The surface this binder covers is an exposed strand, along with the helix and loops beside it, on a KH type 1 domain-containing protein from Gongylonema pulchrum. The binder is a nanobody, numbered sequentially along its chain.

Target: MGLLPSGGFLFKTSLNLVRRILSPGSKLLKLIGEDVKFEITCGFNGRIWIKGLNIRETIAVYRIIRDSEFIAEPDIPILVDKQIRQLRGFPVDNEMNI

Starting nanobody: QVQLVESGGGLVQAGDSLRLSCAASGRTDSLYYMAWFRQAPGKEREFVAAINWDDGSTYYADSVRGRFTISKDNAKNTVNLRMNSLKSEDTAIYYCAASGLRITIGRFRPDLFSYWGQGTQVTVSS

The predicted pose of the binder on its target:
């Protein structure tokens, strides 16, 4: 599992994660796609292949999907926003020191 | 941010043809797909057709294959749906939709599309 020479990132995860992210109630993939253009293929054997425009974005998408497995659905927007801000190099909340 | 504006809906008779257009503006370089969905009264919104924004590959629901044609005009950032041999079952509100997400497993589900137009009514009378 990992980065492929032809591009993209292949990893294996639980069938529960695959079913969750593809379910109509999940907003995960849609929220990522609002900020990152990416491709995803999910296999029923738990294998997931992803490819963004570059390696850095591809790894960011991988991390978001991996980290989402045990995050409650209302907290998914927080997870996605945090990872996208880190990808883009934006300051996090603690930069404004009060 | 992507904005979508549909046009071309109307009332036609069974067997007629109709052409819908959808103009996209904003960050269209972030899109993988533009698509048409439709919603008949009392039914869920369903996939009609899609086009890959980058390579022009087309996809159709079985109920419209061979009758409907989706195409794009890159110069105008416009997607068209030519609907031939219309049936009463095609009566619906037609929605243009767009996504930066490419999924190769599953279907073109409405909940995977981030951007939507206002919809245009197509009514097919017998």
């Amino acid at each position: 599992m990992g980065l492929l020479p032809s591009g993209g990132f292949l990893f294996k995860t639980s069938l529960n994660l695959v079913r969750r992210i593809l379910s109509p109630g999940s907003k995960l993939l849609k929220l990522i796609g609002e900020d990152v253009k990416f491709e995803i293929t999910c296999g029923f054997n738990g294998r997931i292949w992803i490819k963004g425009l570059n390696i850095r974005e591809t790894i960011a998408v991988y991390r978001i999907i991996r980290d989402s497995e045990f995050i409650a659905e209302p907290d998914i927007p927080i997870l996605v926003d945090k990872q996208i801000r880190q990808l883009r190099g934006f300051p996090v909340d603690n930069e404004m020191n009060i | 941010q992507v904005q979508l504006v549909e046009s071309g809906g109307g009332l036609v008779q069974a067997g007629d043809s109709l052409r819908l257009s959808c103009a996209a503006s904003g960050r269209t370089d972030s899109l993988y797909y533009m698509a048409w969905f439709r919603q008949a009264p009392g039914k869920e919104r369903e996939f009609v057709a899609a086009i890959n924004w980058d390579d022009g590959s087309t996809y159709y629901a079985d109920s419209v294959r061979g009758r409907f044609t989706i195409s794009k005009d890159n110069a105008k950032n416009t997607v068209n749906l030519r609907m031939n041999s219309l049936k009463s079952e095609d009566t619906a509100i037609y929605y243009c939709a767009a996504s930066g997400l490419r999924i190769t497993i599953g279907r073109f589900r409405p909940d995977l599309f981030s951007y939507w137009g206002q919809g245009t009514q197509v009514t097919v009378s017998s």

All structures and binding outcomes here are predictions from a modeled interface, not measurements.

At the start, the binder's CDR3 pairs backbone to backbone with target Phe38 and Ile40 and reaches Leu22, Pro24 and the helix bearing Leu29 to Glu34. CDR1 and CDR2 meet target Lys37. Each mutant is compared with the parent sequence, the best design so far.

Given Y32S, the mutant is expected to fall short of the parent sequence in binding. In CDR1, Tyr32 lies against target Lys37, Phe38 and Glu39 and hydrogen-bonds to Glu39. With serine, no reliable complex is modeled, probably because so short a side chain cannot replace the ring's broad surface. Tyrosine stays.

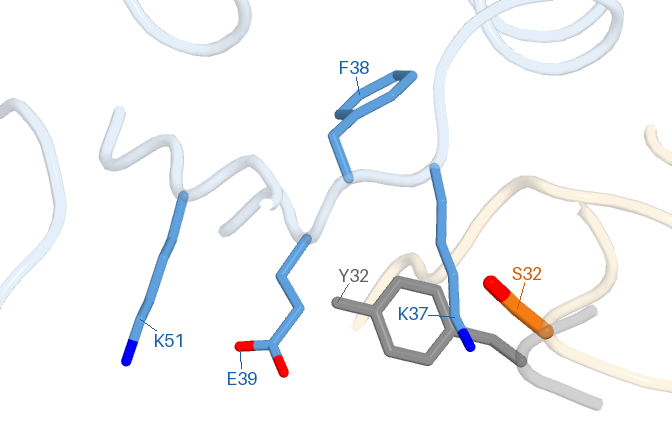
Y32S beside target Lys37, Phe38 and Glu39, with the old side chain gray, the new one orange and target residues blue. Here and below, any dashes link polar atoms that lie close in one sampled model; the text goes by what most predictions agree on, which may be fewer bonds.

With R102K+I103V, the binder is predicted to bind more tightly. In CDR3, Lys102 keeps the backbone pairing and rests against target Glu39, while Val103 still contacts target Ile40. Glu39 loses its salt bridge to position 102 and its hydrogen bond to binder Tyr32, so the contacts do not explain the gain. Both edits are carried forward.

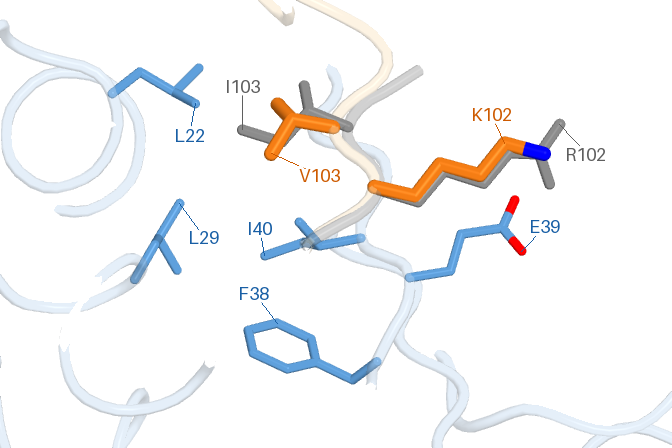
R102K+I103V near target Phe38, Glu39 and Ile40.

Mutant R27K leaves predicted binding about the same. Arg27 in CDR1 hydrogen-bonds to the backbone of target Glu34, whereas lysine finds no lasting partner. That bond seems dispensable, but the parent sequence stands.

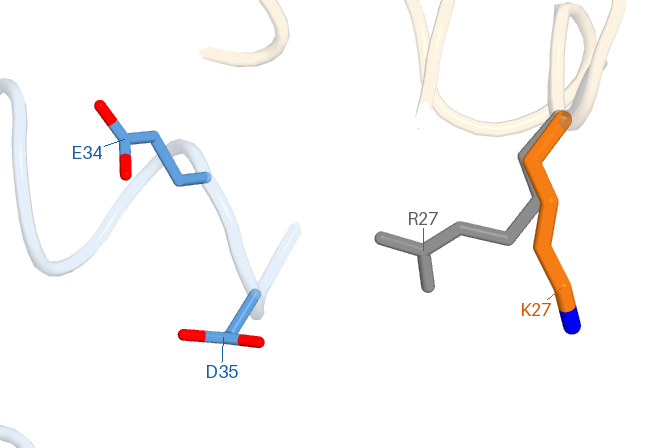
R27K near target Glu34 and Asp35.

If L31I+L112N is introduced, the target is predicted to find the binder a far looser partner. Leu31 in CDR1 makes a backbone hydrogen bond with target Lys37, and Leu112 in CDR3 only grazes target Lys30. The mutant yields no dependable pose. These leucines may support their loops, though neither edit is isolated, and both are dropped.

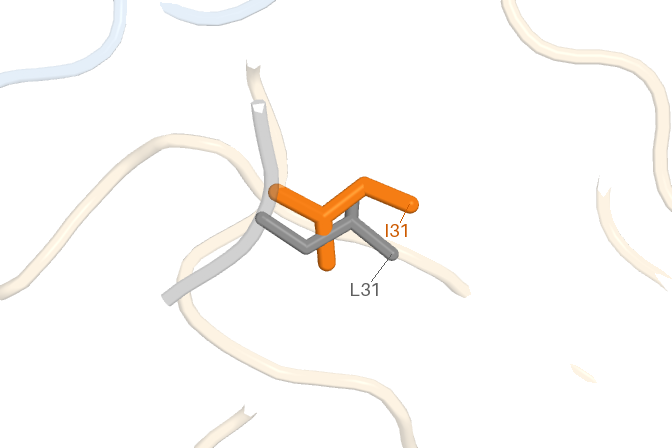
L31I, with no target residue close enough to draw.

The R27N+Y115D mutant is predicted to underperform the parent sequence by a wide margin. Arg27 and CDR3's Tyr115 both hydrogen-bond to the backbone of target Glu34, and without them the model settles on no convincing complex. Since lysine is tolerated at 27, one suspects repulsion between Asp115 and Glu34, but asparagine could also contribute. Neither edit is kept.

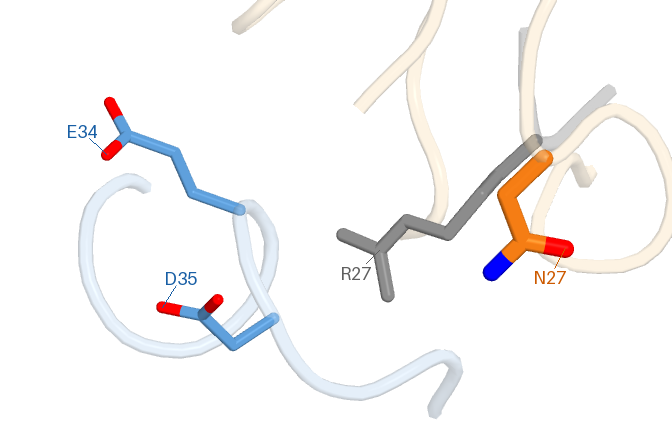
R27N near target Glu34 and Asp35.

Given S30R, the mutant is expected to surpass the parent sequence in binding. Ser30 in CDR1 merely brushes target Lys37. Arginine reaches farther, hydrogen-bonding to the backbone of target Asp35 and forming a salt bridge with Glu57. These gains apparently outweigh its approach to the like-charged target Arg88, and the edit is adopted.

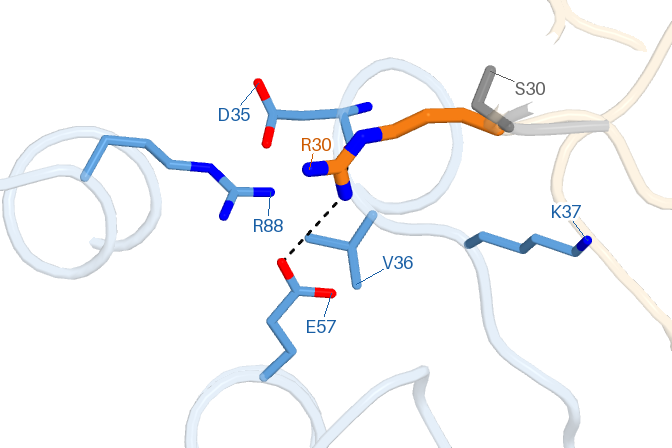
S30R among target Asp35, Lys37, Glu57 and Arg88.

With D29H+L101F, the binder is predicted to bind about as tightly. Position 29 in CDR1 skims target Lys37 either way. In CDR3, Phe101 retains leucine's contacts with target Leu29 and Phe38 and adds Lys30. The extra contact brings no evident net benefit, and the parent sequence is retained.

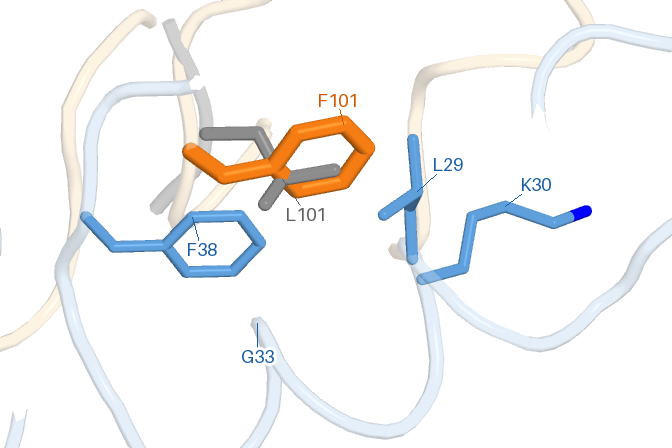
L101F beside target Leu29, Lys30 and Phe38.

Mutant T104S+R109S+Y115L, all in CDR3, roughly preserves predicted binding. Ser104 keeps threonine's hydrogen bonds to target Ile40 and Thr41 and adds one to Glu39. Ser109 gives up arginine's bond to the backbone of target Leu22, and Leu115 leans on Glu34 instead of bonding to it. Elsewhere, binder Arg30 trades its salt bridge from Glu57 to Asp35, Gly100 bonds to Gly33, and Ser114 contacts Lys30. Gains and losses may cancel; nothing is carried forward.

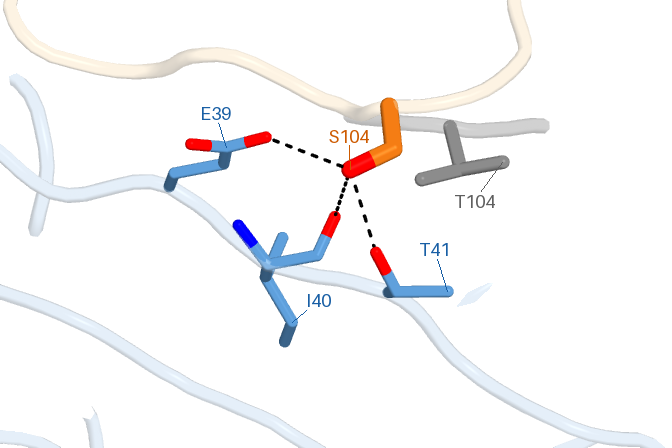
T104S beside target Glu39, Ile40 and Thr41.

If S99A+G106L is built into CDR3, the target is expected to find a tighter partner. Position 99 has no steady contact before or after. Leu106 settles against target Leu22, which glycine does not engage, and binder Arg109 gains contact with Pro24. Covering an exposed leucine is a plausible hydrophobic gain, although Ala99 could help indirectly. Both edits join the parent sequence.

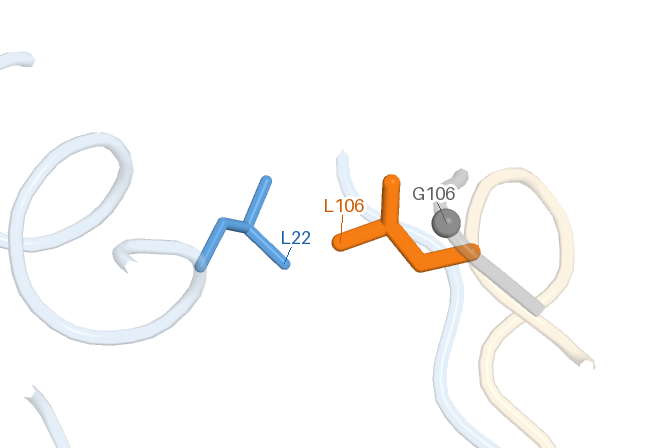
G106L beside target Leu22.

The L106F mutant's predicted binding parallels that of the parent sequence. Phenylalanine rests on target Leu22 as leucine does, suggesting that either hydrophobic side chain suffices. Leucine remains.

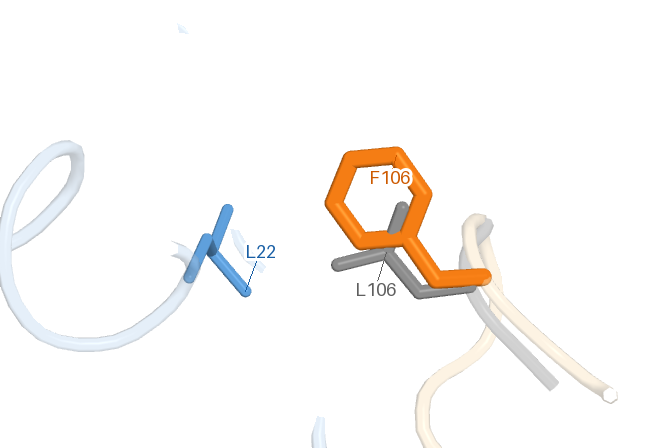
L106F beside target Leu22.

Given Y32P+T104P, the mutant is expected to fall far short of the parent sequence, and no credible pose emerges. Pro32 removes the ring covering target Lys37 to Glu39. Pro104 lacks both the backbone NH used in strand pairing and the hydroxyl of threonine, which bonds with target Ile40 and Thr41. Either could be damaging, and both are discarded.

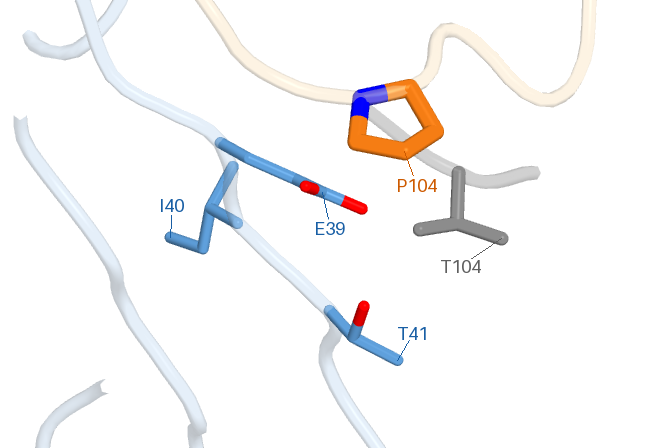
T104P laid onto the earlier design's pose, beside target Glu39, Ile40 and Thr41.

With L101V, modeled binding is tighter. Valine keeps the contact with target Phe38 but loses Leu29, while binder Arg109 gains a hydrogen bond to the backbone of target Ser23. Valine's branched side chain favors an extended backbone, so it may steady the paired CDR3 strand. The edit is kept.

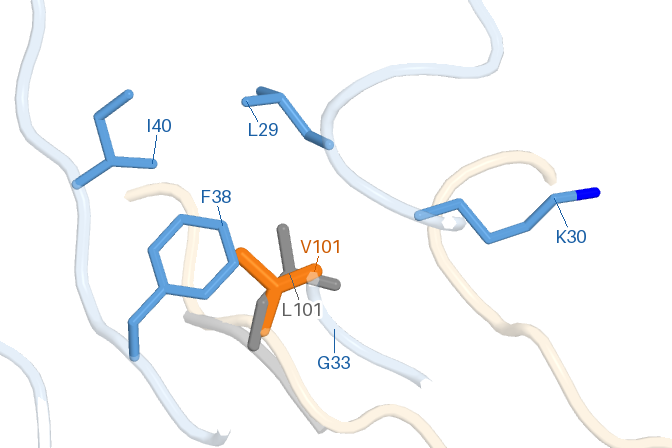
L101V near target Leu29, Phe38 and Ile40.

Mutant D29S leaves predicted binding essentially unchanged. Both side chains sit at the fringe of target Lys37, so the negative charge seems to add little. Asp29 stays.

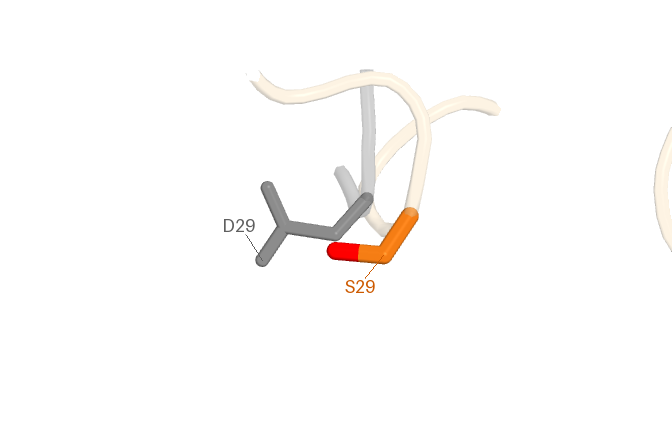
D29S, with no target residue within drawing range.

If M34V+I105G+R107E is introduced, the target is predicted to find a tighter partner. Positions 34 in CDR1 and 107 in CDR3 have no steady target contact in either form. Gly105 gives up isoleucine's faint touch on target Cys42, and binder Arg109 loses its bond to Ser23. The contacts offer no explanation, though loop shape or charge might matter. All three edits are carried forward.

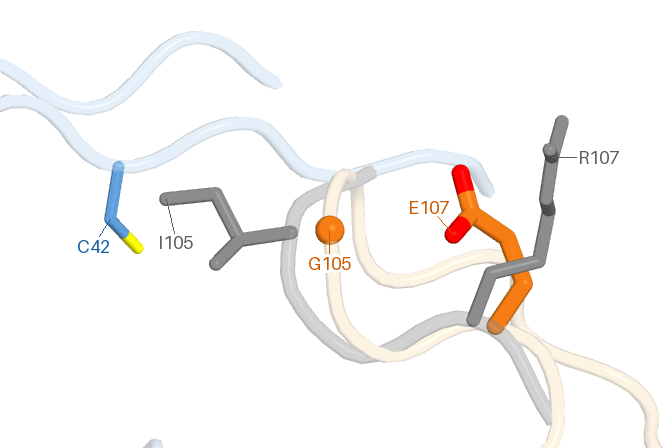
I105G+R107E near target Cys42.

The D29S+G100A mutant is predicted to underperform the parent sequence. Position 29 stays marginal. In CDR3, Ala100 keeps the backbone bond to target Phe38, but its methyl group presses against Gly33. Binder Tyr32 loses its hydrogen bond to Glu39, which the parent sequence has regained. Binder Ser114 and Tyr115 lose contacts with Glu34, and Arg27 nears the like-charged target Arg88. Because D29S alone is neutral in the earlier background, crowding by alanine is the likelier cause. Both edits are dropped.

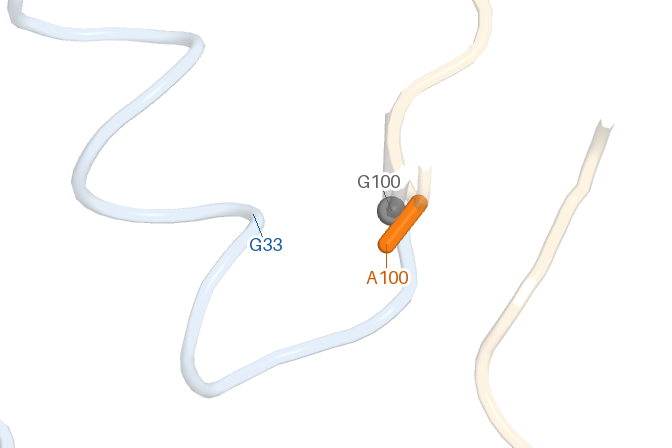
G100A beside target Gly33.

Given D29V, the mutant is expected to roughly equal the parent sequence in binding. Val29 makes a backbone hydrogen bond with target Lys37, which aspartate only skims, but this brings no clear benefit and is not adopted.

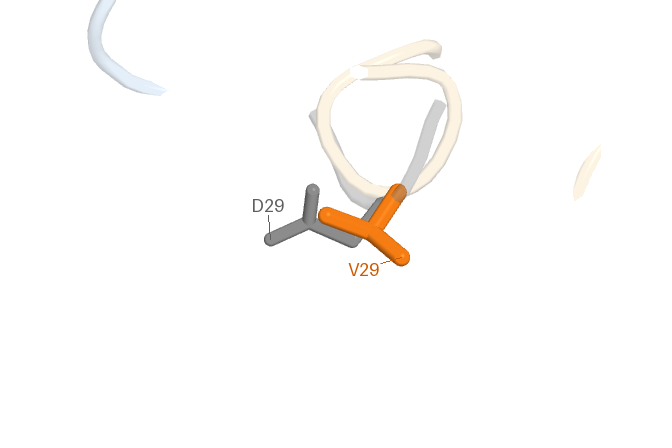
D29V, with no target residue near enough to show.

With D29G+D111E, predicted binding is about as tight. Gly29 remains peripheral to target Lys37, and Glu111 in CDR3 lies against Pro24 as aspartate does. Binder Ser114 loses contact with target Lys30 at no apparent net cost. The parent sequence stands.

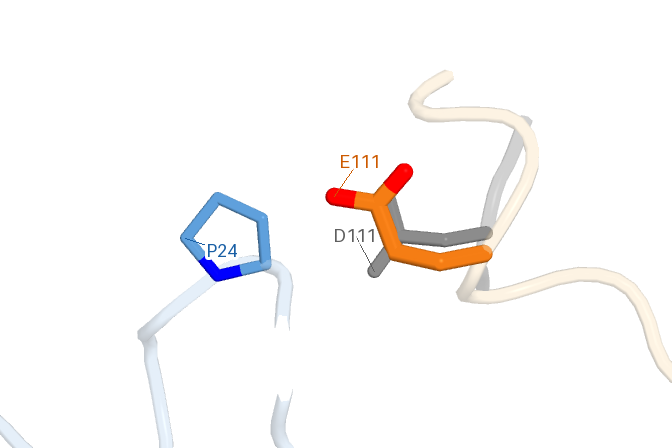
D111E beside target Pro24.

The best design carries S30R+M34V+S99A+L101V+R102K+I103V+I105G+G106L+R107E. It is predicted to bind far better than the start, with a confidently modeled interface in which Lys102 does form a salt bridge with target Glu39.

Final nanobody: QVQLVESGGGLVQAGDSLRLSCAASGRTDRLYYVAWFRQAPGKEREFVAAINWDDGSTYYADSVRGRFTISKDNAKNTVNLRMNSLKSEDTAIYYCAAAGVKVTGLEFRPDLFSYWGQGTQVTVSS

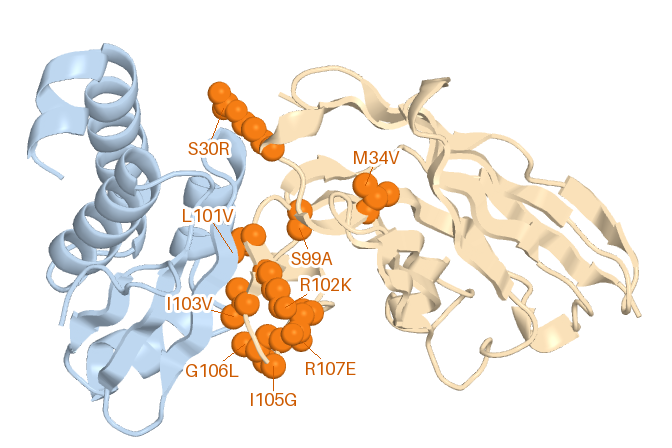
The final complex, with the target pale blue, the binder pale orange and side chains that differ from the start as orange spheres.

For this target, the predictions favor a CDR3 strand paired with Phe38 and Ile40. Along it, they favor binder glycine at 100, valine at 101, a positive side chain at 102 facing Glu39, a compact hydrophobic one at 103, and a hydroxyl at 104 for Thr41. Around that core, they favor Tyr32 across target Lys37 to Glu39, Arg30 reaching toward Asp35, and leucine or phenylalanine at 106 over Leu22. Binder Asp54 pairs with target Lys37, though it is never varied, and Ser114 and Tyr115 meet Glu34. Position 29 is permissive.

The predictions argue against shrinking Tyr32 and, probably, against enlarging Gly100. On evidence from combined edits only, they also discourage prolines at 32 and 104, replacing Leu31 and Leu112 together, and placing an acidic residue at 115 beside the target's Glu34.